Side-chain preferences of a minibinder directed at UreF

The target is UreF from Dinoroseobacter shibae, an accessory protein of the kind that helps urease acquire its nickel. The binding site is largely helical, with a nonpolar center bordered by a loop and several charged side chains.

The target sequence is: MIAARLRLSQWLSPSFPVSGYAYSHGLEQAISTGDIADAEDLLAWLQALLTSGACQADGVLVARAAAGDPLEPLCEAAEALAGSAERWSETRDQGAAFVSTTNALCDTALRPMPYPVAVGARARALGLPVGEVVALYLQAFLGNLISGAVRLIPLGQTEGQQVSQSLHPTISTQARCLATRPLSEIGTGAVRAELAAMAHETQEVRIFRT

The 70-residue minibinder starts as: SPSFEDMSEEEYEEFIDYLGHQFAFKMYYLFKKLIEEGEATPPVLENYQLVREFLQKQYEQFLKERAARQ

Predicted structure:
């Protein structure tokens, strides 16, 4: 189990080469409008993202892949649940980079796939509890957003770590719940949010075309 | 009013161009497939209805704008 945890930790590390632009899930806009002005605002916002937002969908995809479910339907679901071209490009490109690097490390030829599905597919061989895989995925996901917020608000580095630590109970709860959750139990709040993003994107395209 | 589910293949291509993306249809088919496979949970049924209502609203706006260009 130690070796498996070391590998997963390496793969989810900020230094692991899953390069490309990180999608902020609305964080940059919320900071720029003043809706997020300090660490308490950030913590509340990230807790909502964990329980109702994109973290839930990614967590389900990681869990189903890690549990051994067929990957092709999960890849289709990842695209369907992306909600925008920018989000799809990020998860597709991060997944391809992740697969490329882990193929080299593991001497394998796994096909490119969206990032949460790719992480789950690799973690499948580690023998770790699915809930642990989801928890570490969510912590890395939120860590990336917190790092952005530290620069943008800004926050002190210690404040950023305090936010990260304060999220541990919510991460643990969500990871336990999502570990066994099927695609058929993705909540409607996440779908409403993605449909709103699609409507907004269509309006912007129509404006620029006229 | 016409249903987006009855579009011709040619009209589908025009509607996709109007939307600027395919993600709404990918979501529609995700939930439709889950229902067909026997996974018609309350969240799936509600999500299917939400995305169908979204597509129908967008389709009605698309038809309105197309008619206005004639």
């Amino acid at each position: 189990m130690i070796a498996a945890r070391l590998r997963l930790s390496q793969w989810l590390s900020p230094s692991f080469p899953v390069s490309g632009y990180a999608y902020s899930h609305g964080l940059e806009q919320a900071i720029s409008t003043g809706d997020i002005a300090d660490a308490e605002d950030l913590l509340a916002w990230l807790q909502a993202l964990l329980t109702s937002g994109a973290c839930q969908a990614d967590g389900v995809l990681v869990a189903r892949a890690a549990a051994g479910d067929p990957l092709e339907p999960l890849c289709e679901a990842a695209e369907a649940l992306a909600g925008s071209a920018e989000r799809w490009s990020e998860t597709r490109d991060q997944g391809a980079a992740f697969v490329s690097t882990t193929n080299a490390l593991c001497d394998t030829a796994l096909r490119p796939m969206p990032y949460p599905v790719a992480v789950g597919a690799r973690a499948r061989a580690l023998g770790l509890p699915v809930g642990e895989v989801v928890a570490l995925y969510l912590q890395a996901f939120l860590g990336n957003l917190i790092s952005g917020a530290v620069r943008l608000i800004p926050l002190g580095q210690t404040e950023g770590q305090q936010v990260s630590q304060s999220l541990h109970p919510t991460i643990s709860t969500q990871a336990r719940c999502l570990a066994t959750r099927p695609l058929s139990e993705i909540g409607t709040g996440a779908v409403r949010a993605e449909l709103a993003a699609m409507a907004h994107e269509t309006q912007e395209v129509r404006i620029f075309r006229t | 009013s016409p249903s987006f589910e009855d579009m011709s293949e040619e009209e589908y291509e025009e509607f996709i161009d109007y939307l600027g993306h395919q993600f709404a249809f990918k979501m529609y088919y995700l939930f439709k497939k889950l229902i067909e496979e026997g996974e018609a949970t309350p969240p799936v049924l509600e999500n299917y209805q939400l995305v169908r209502e979204f597509l129908q609203k967008q389709y009605e706006q698309f038809l309105k704008e197309r008619a206005a260009r004639q």

All structures here are generated by a model, and the effects on binding are predicted from those interfaces rather than measured. In the starting complex, the binder's second helix lies across target Ala80, Leu81 and Val191. Its third runs from the target loop around Ser184 toward Ala199, and its first reaches target Thr202, Arg206 and Arg209. Each variant is made from, and compared with, the working design, meaning the highest-ranked sequence so far.

The first variant changes Pro43 to Leu and Asn47 to Leu in the binder's third helix. Pro43 rests against target Glu185, while Asn47 hydrogen-bonds to the backbone of Ile186 and touches Thr188 and Val191. The pair is predicted to bind far worse and is discarded. The model cannot place this binder reliably, so the loss of the Asn47 amide is only a plausible cause.

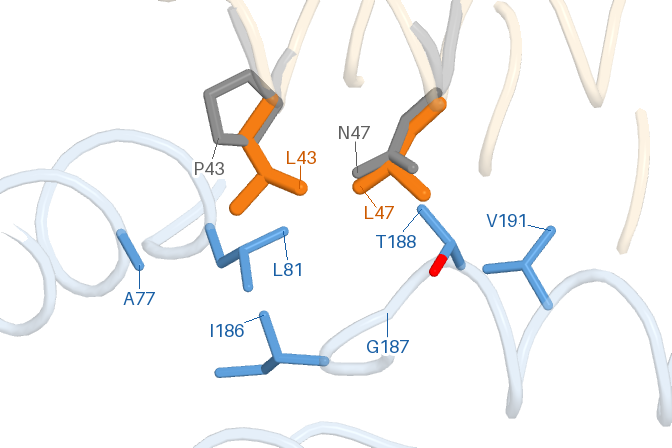
Pro43 to Leu and Asn47 to Leu near target Ile186, Thr188 and Val191, with the old binder overlaid on the new pose, old side chains gray, new ones orange and target residues blue. Here and below, any dashes link polar atoms that lie close in one sampled model; the text goes by what most predictions agree on, which may be fewer bonds.

Pro43 to Asn alters the same neighbor of target Glu185, this time alone. It ranks slightly higher and becomes the working design. Asn43 keeps that contact and hydrogen-bonds to the backbone of target Ser184 and Ile186. An amide can pair with a loop's exposed backbone as proline's ring cannot, which probably explains the gain.

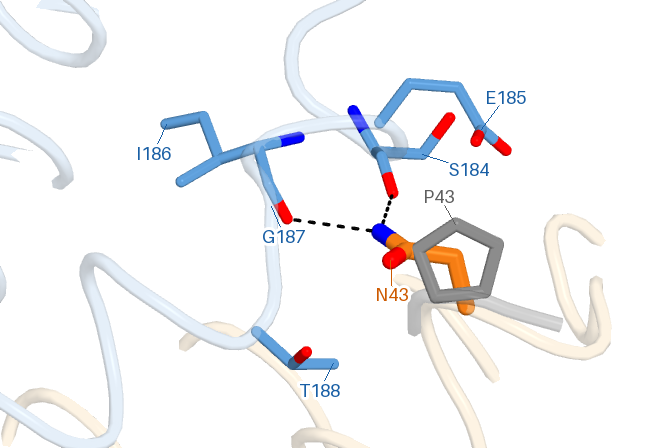
Pro43 to Asn beside target Ser184, Glu185 and Ile186.

Leu19 to Glu, in the first helix, is combined with Leu50 to Gln, in the third. The backbone of Leu19 hydrogen-bonds to target Thr202, and Leu50 lies against Thr188, Val191 and Arg192. Predicted binding is about unchanged, and neither substitution is kept. Glu19 instead meets target Ser84 and Ala85, bonding to the latter's backbone, while Gln50 only grazes the surface. Gains and losses may cancel.

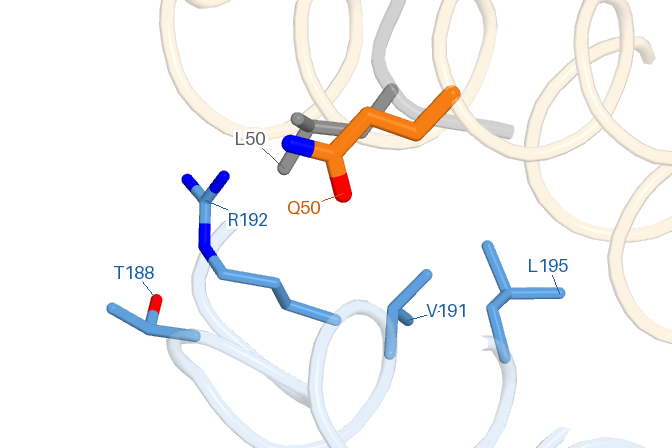
Leu50 to Gln near target Thr188, Val191, Arg192 and Leu195.

Leu50 to Trp enlarges the binder side chain facing target Thr188, Val191 and Arg192. This variant ranks far lower and is dropped. No trustworthy bound arrangement emerges, so crowding by the large ring remains a conjecture.

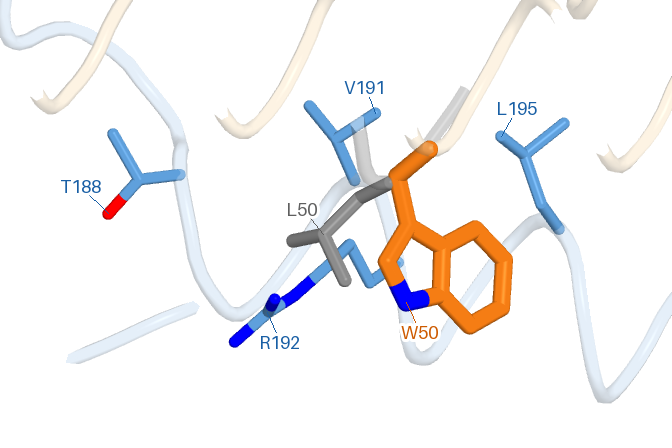
Leu50 to Trp with target Thr188, Val191, Arg192 and Leu195.

In the second helix, Met27 to Leu replaces a residue touching target Val191 and Leu195. The substitution is predicted to strengthen binding slightly and is carried forward. Leu27 settles against target Ala80 and Leu81, suggesting that a shorter, branched side chain suits this side of the nonpolar patch.

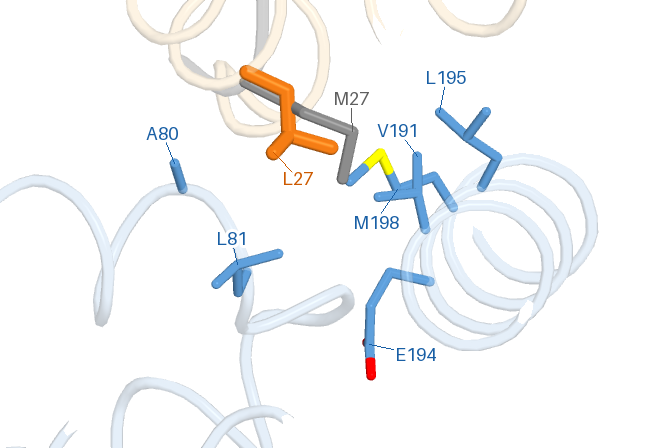
Met27 to Leu among target Ala80, Leu81, Val191 and Leu195.

Leu27 to Tyr then puts an aromatic ring at that contact with target Ala80 and Leu81. By the model, the variant is less likely to bind, so leucine stays. Tyr27 retains both neighbors and adds target Val191, Glu194 and Leu195. Wider contact need not mean a better fit, and the bulk or hydroxyl of tyrosine may be awkward here.

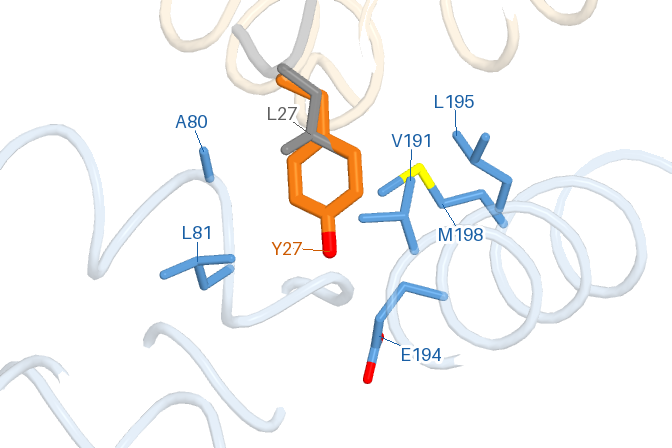
Leu27 to Tyr among target Ala80, Leu81, Glu194 and Leu195.

Leu50 to Trp recurs, now with Leu27 present and Leu50 touching target Thr188 and Arg192. It ranks lower and is set aside. This time the model places Trp50 against the same target residues as leucine, so the contacts offer little explanation beyond added bulk finding no new partner.

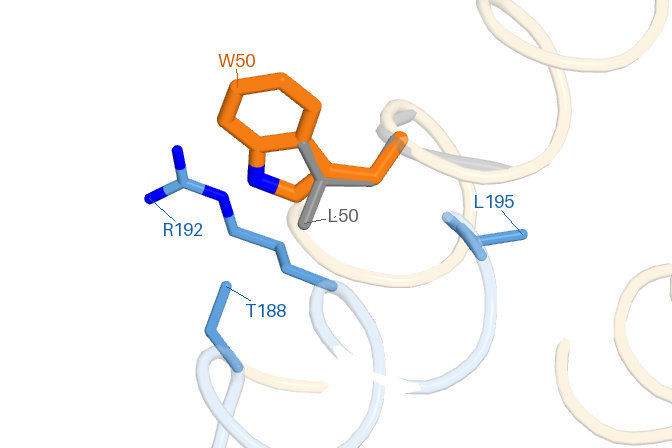
Leu50 to Trp beside target Thr188, Arg192 and Leu195.

At the adjacent binder position, Val51 to Trp replaces a small residue resting on target Leu195. The change is predicted to be severely damaging, and valine is retained. The binder's placement becomes uncertain, perhaps because there is too little room for an indole between the helices.

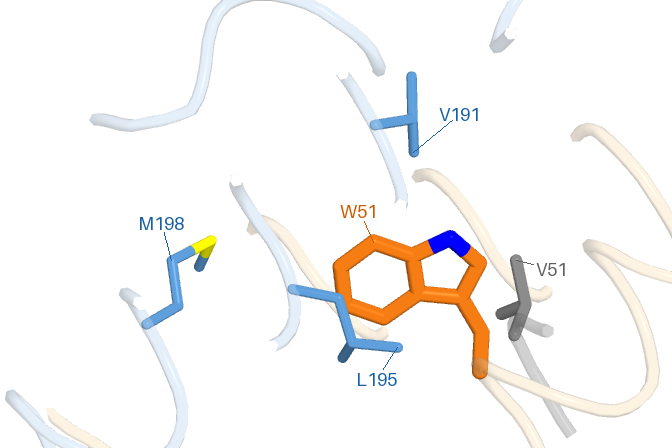
Val51 to Trp near target Val191, Leu195 and Met198.

The next variant joins Tyr18 to Asn, in the first helix, with Phe23 to Ser, in the second. Tyr18 leans on target Arg206, and Phe23 spreads over Glu79, Gly83, Ser84, Ala85, Trp88 and Met198. Together the substitutions are predicted to bind better, and both are adopted. Ser23 touches only target Met198, while Asn18 hydrogen-bonds to Arg206. Binder Gln58 also gains hydrogen bonding to that arginine, and binder His21 to target Thr202. This variant alone cannot apportion the credit.

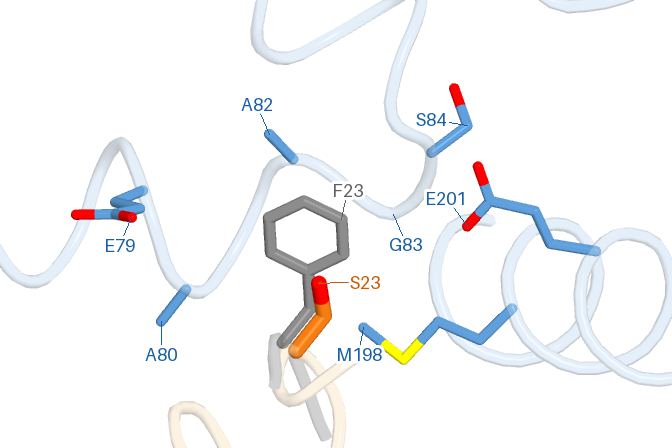
Phe23 to Ser near target Glu79, Gly83, Ser84 and Met198.

Asn18 to Tyr reverses one half of that pair, replacing the amide bonded to target Arg206. The reversion ranks lower, so Asn18 remains. Tyrosine merely rests against the arginine, and the backbone of binder Gln58 loses its bond to it. A compact hydrogen-bond acceptor appears to suit this charged neighbor better than a ring.

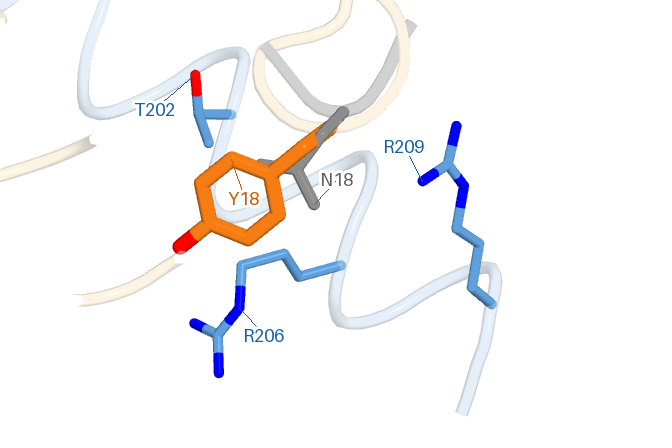
Asn18 to Tyr beside target Thr202, Arg206 and Arg209.

Ser23 to Phe reverses the other half, where serine touches target Met198. This is predicted to weaken binding greatly and is rejected. The ring again reaches target Gly83, Ser84, Ala85 and Trp88, but the binder's third helix loses its packing against target Thr188. A large residue here may keep the rest of the binder from seating well.

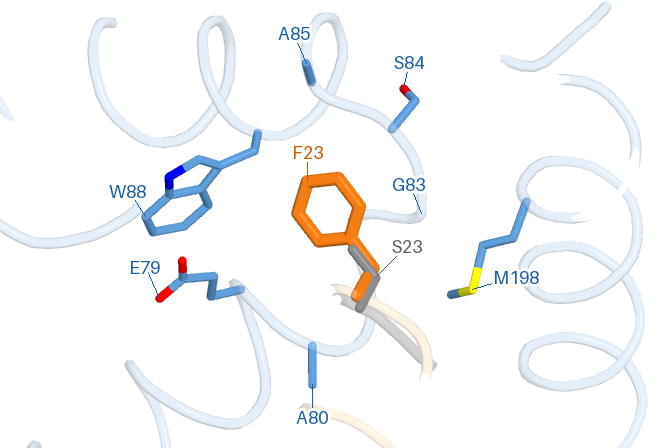
Ser23 to Phe among target Gly83, Ala85, Trp88 and Met198.

Glu39 to Gln, in a binder loop, accompanies Val44 to Ala, early in the third helix. Both original residues meet target Ser184, the glutamate through a hydrogen bond. The combination ranks higher and becomes the working design. Gln39 keeps the bond and also nestles against Ser184, Ala44 stays in contact, and binder Leu34 and Thr41 gain packing on target Leu183 and Glu185, respectively. Less charge or less bulk may allow a closer fit, but the two effects are not separated.

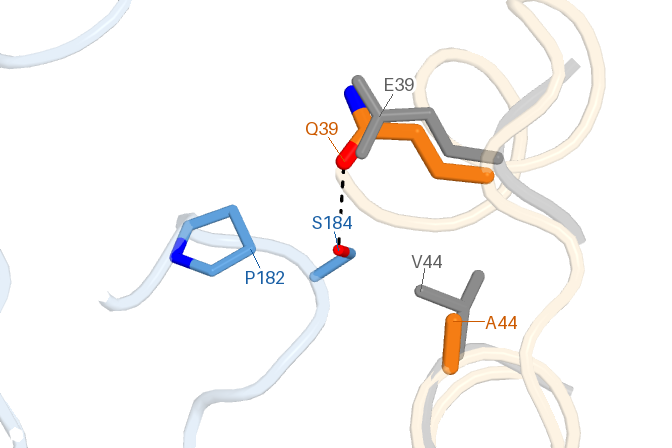
Glu39 to Gln and Val44 to Ala beside target Pro182 and Ser184.

Leu19 to Tyr and Gly20 to Met alter the end of the first helix and the following loop. Leu19 bonds through its backbone to target Thr202, and Gly20 scarcely reaches Val205. The variant is predicted to bind worse and is not kept. Tyr19 meets target Ser84 and Ala85, and Met20 covers Met198 and Thr202. However, binder Asn18 loses its bond to target Arg206 and binder His21 leaves Met198, so the new contacts may displace more useful ones.

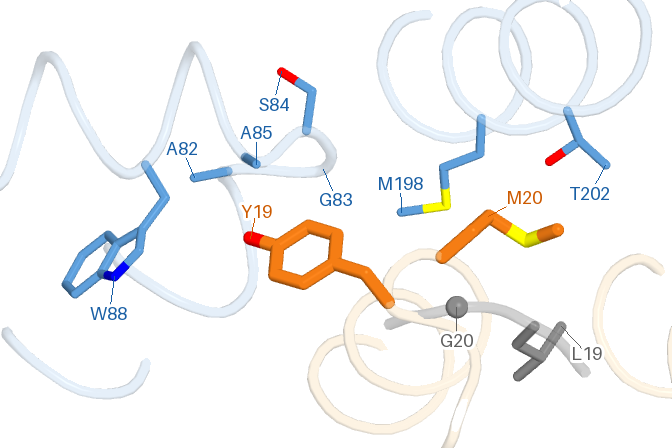
Leu19 to Tyr and Gly20 to Met near target Ser84, Ala85, Met198 and Thr202, with the old binder overlaid on the new pose.

Gln39 to His exchanges the loop residue that both touches and hydrogen-bonds to target Ser184. The substitution is predicted to be tolerated, with no real gain, and glutamine stays. His39 keeps the contact without the bond, which suggests that this bond is not essential.

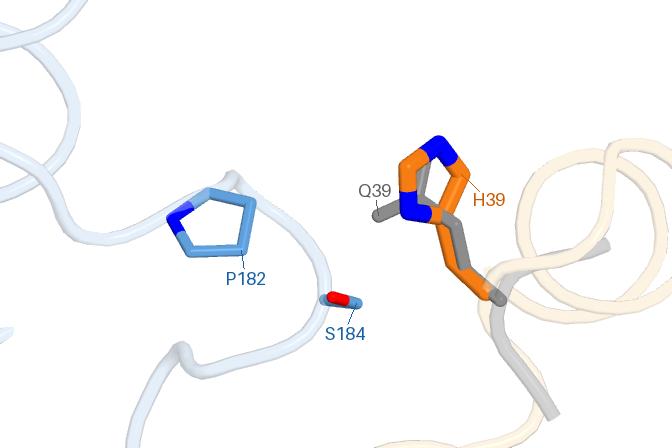
Gln39 to His beside target Pro182 and Ser184.

Ser23 to Gly removes the binder side chain lying against target Met198. The model finds this variant more likely to bind, and it is carried forward. Gly23 only brushes target Ala80, Gly83 and Met198, while binder Leu30 gains contact with target Leu81. Although glycine usually destabilizes helices, the trend from phenylalanine through serine to glycine suggests that clearance matters more here.

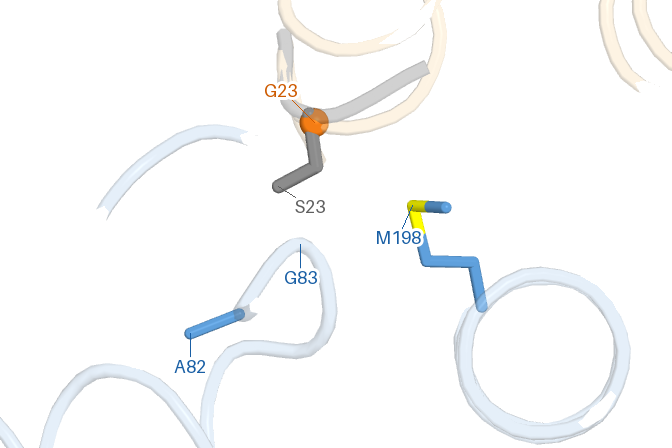
Ser23 to Gly near target Ala82, Gly83 and Met198.

Leu19 to Pro is paired with Leu30 to Tyr. Leu19 has its backbone bond to target Thr202, and Leu30, in the second helix, sits on Ala77, Ala80 and Leu81. The pair ranks far lower and is discarded. Pro19 makes only glancing contact, Tyr30 misses target Leu81, and binder Asp17 and Asn18 lose their hydrogen bonds to target Arg209 and Arg206. Proline may distort the first helix, or tyrosine may fit the nonpolar patch poorly.

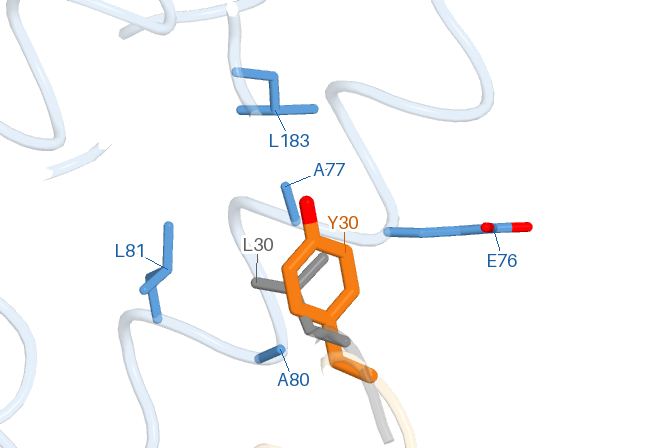
Leu30 to Tyr among target Ala77, Ala80 and Leu81.

Asp17 to Ile changes a first-helix residue whose backbone hydrogen-bonds to target Arg209. Binding is predicted to be slightly weaker, and aspartate is retained. Ile17 preserves the backbone bond, so the small cost may reflect the loss of negative charge near the arginine, or of the distant salt bridge between binder Glu46 and target Arg192.

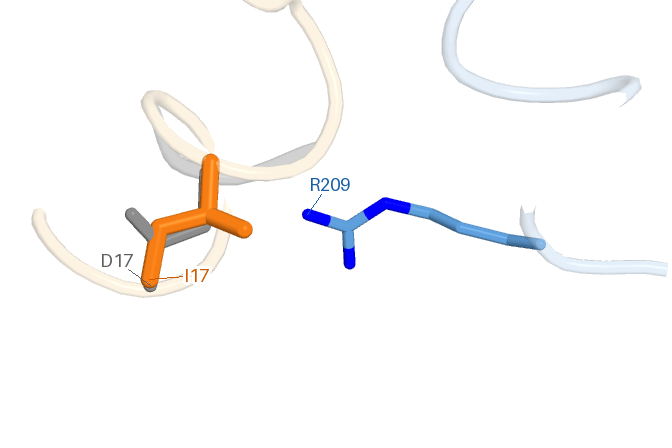
Asp17 to Ile beside target Arg209.

The best design overall carries Tyr18 to Asn, Phe23 to Gly, Met27 to Leu, Glu39 to Gln, Pro43 to Asn and Val44 to Ala. It is predicted to bind far better than the starting design, with a confidently modelled interface.

Its sequence is: SPSFEDMSEEEYEEFIDNLGHQGAFKLYYLFKKLIEEGQATPNALENYQLVREFLQKQYEQFLKERAARQ

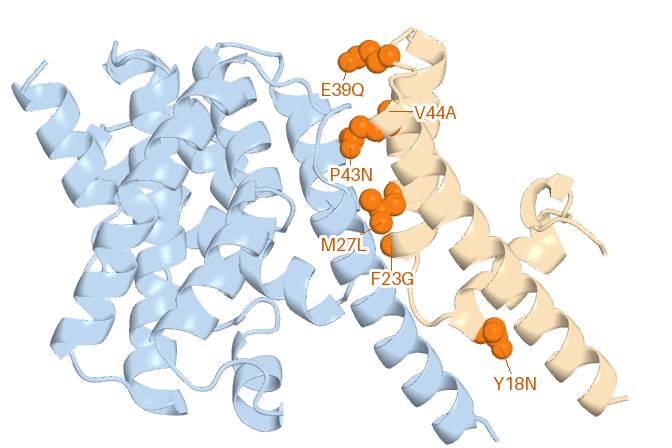
The final complex, with the target pale blue, the binder pale orange and side chains that differ from the start as orange spheres.

The predictions favor a binder with moderately sized nonpolar side chains at the center of the interface. Binder Leu27 and Leu30 cover target Ala80 and Leu81, and Leu50 lies along target Thr188 and Arg192. Binder Phe31 and Phe54, which are never varied, cover target Val191 and the patch around Leu195. Position 23 is best kept as small as possible.

At the edges, the predictions favor neutral amides: binder Asn43 and Asn47 against the backbone of the target's Ser184 to Ile186 loop, and binder Asn18 toward target Arg206. Beside that loop, they prefer Gln or His at binder position 39 together with Ala44. They disfavor aromatic bulk at binder positions 18, 23, 27, 50 and 51, even where it widens contact. More tentatively, because the evidence comes from paired substitutions, they argue against leucines at 43 and 47, tyrosine at 30, and bulky or backbone-constraining replacements around 19 and 20.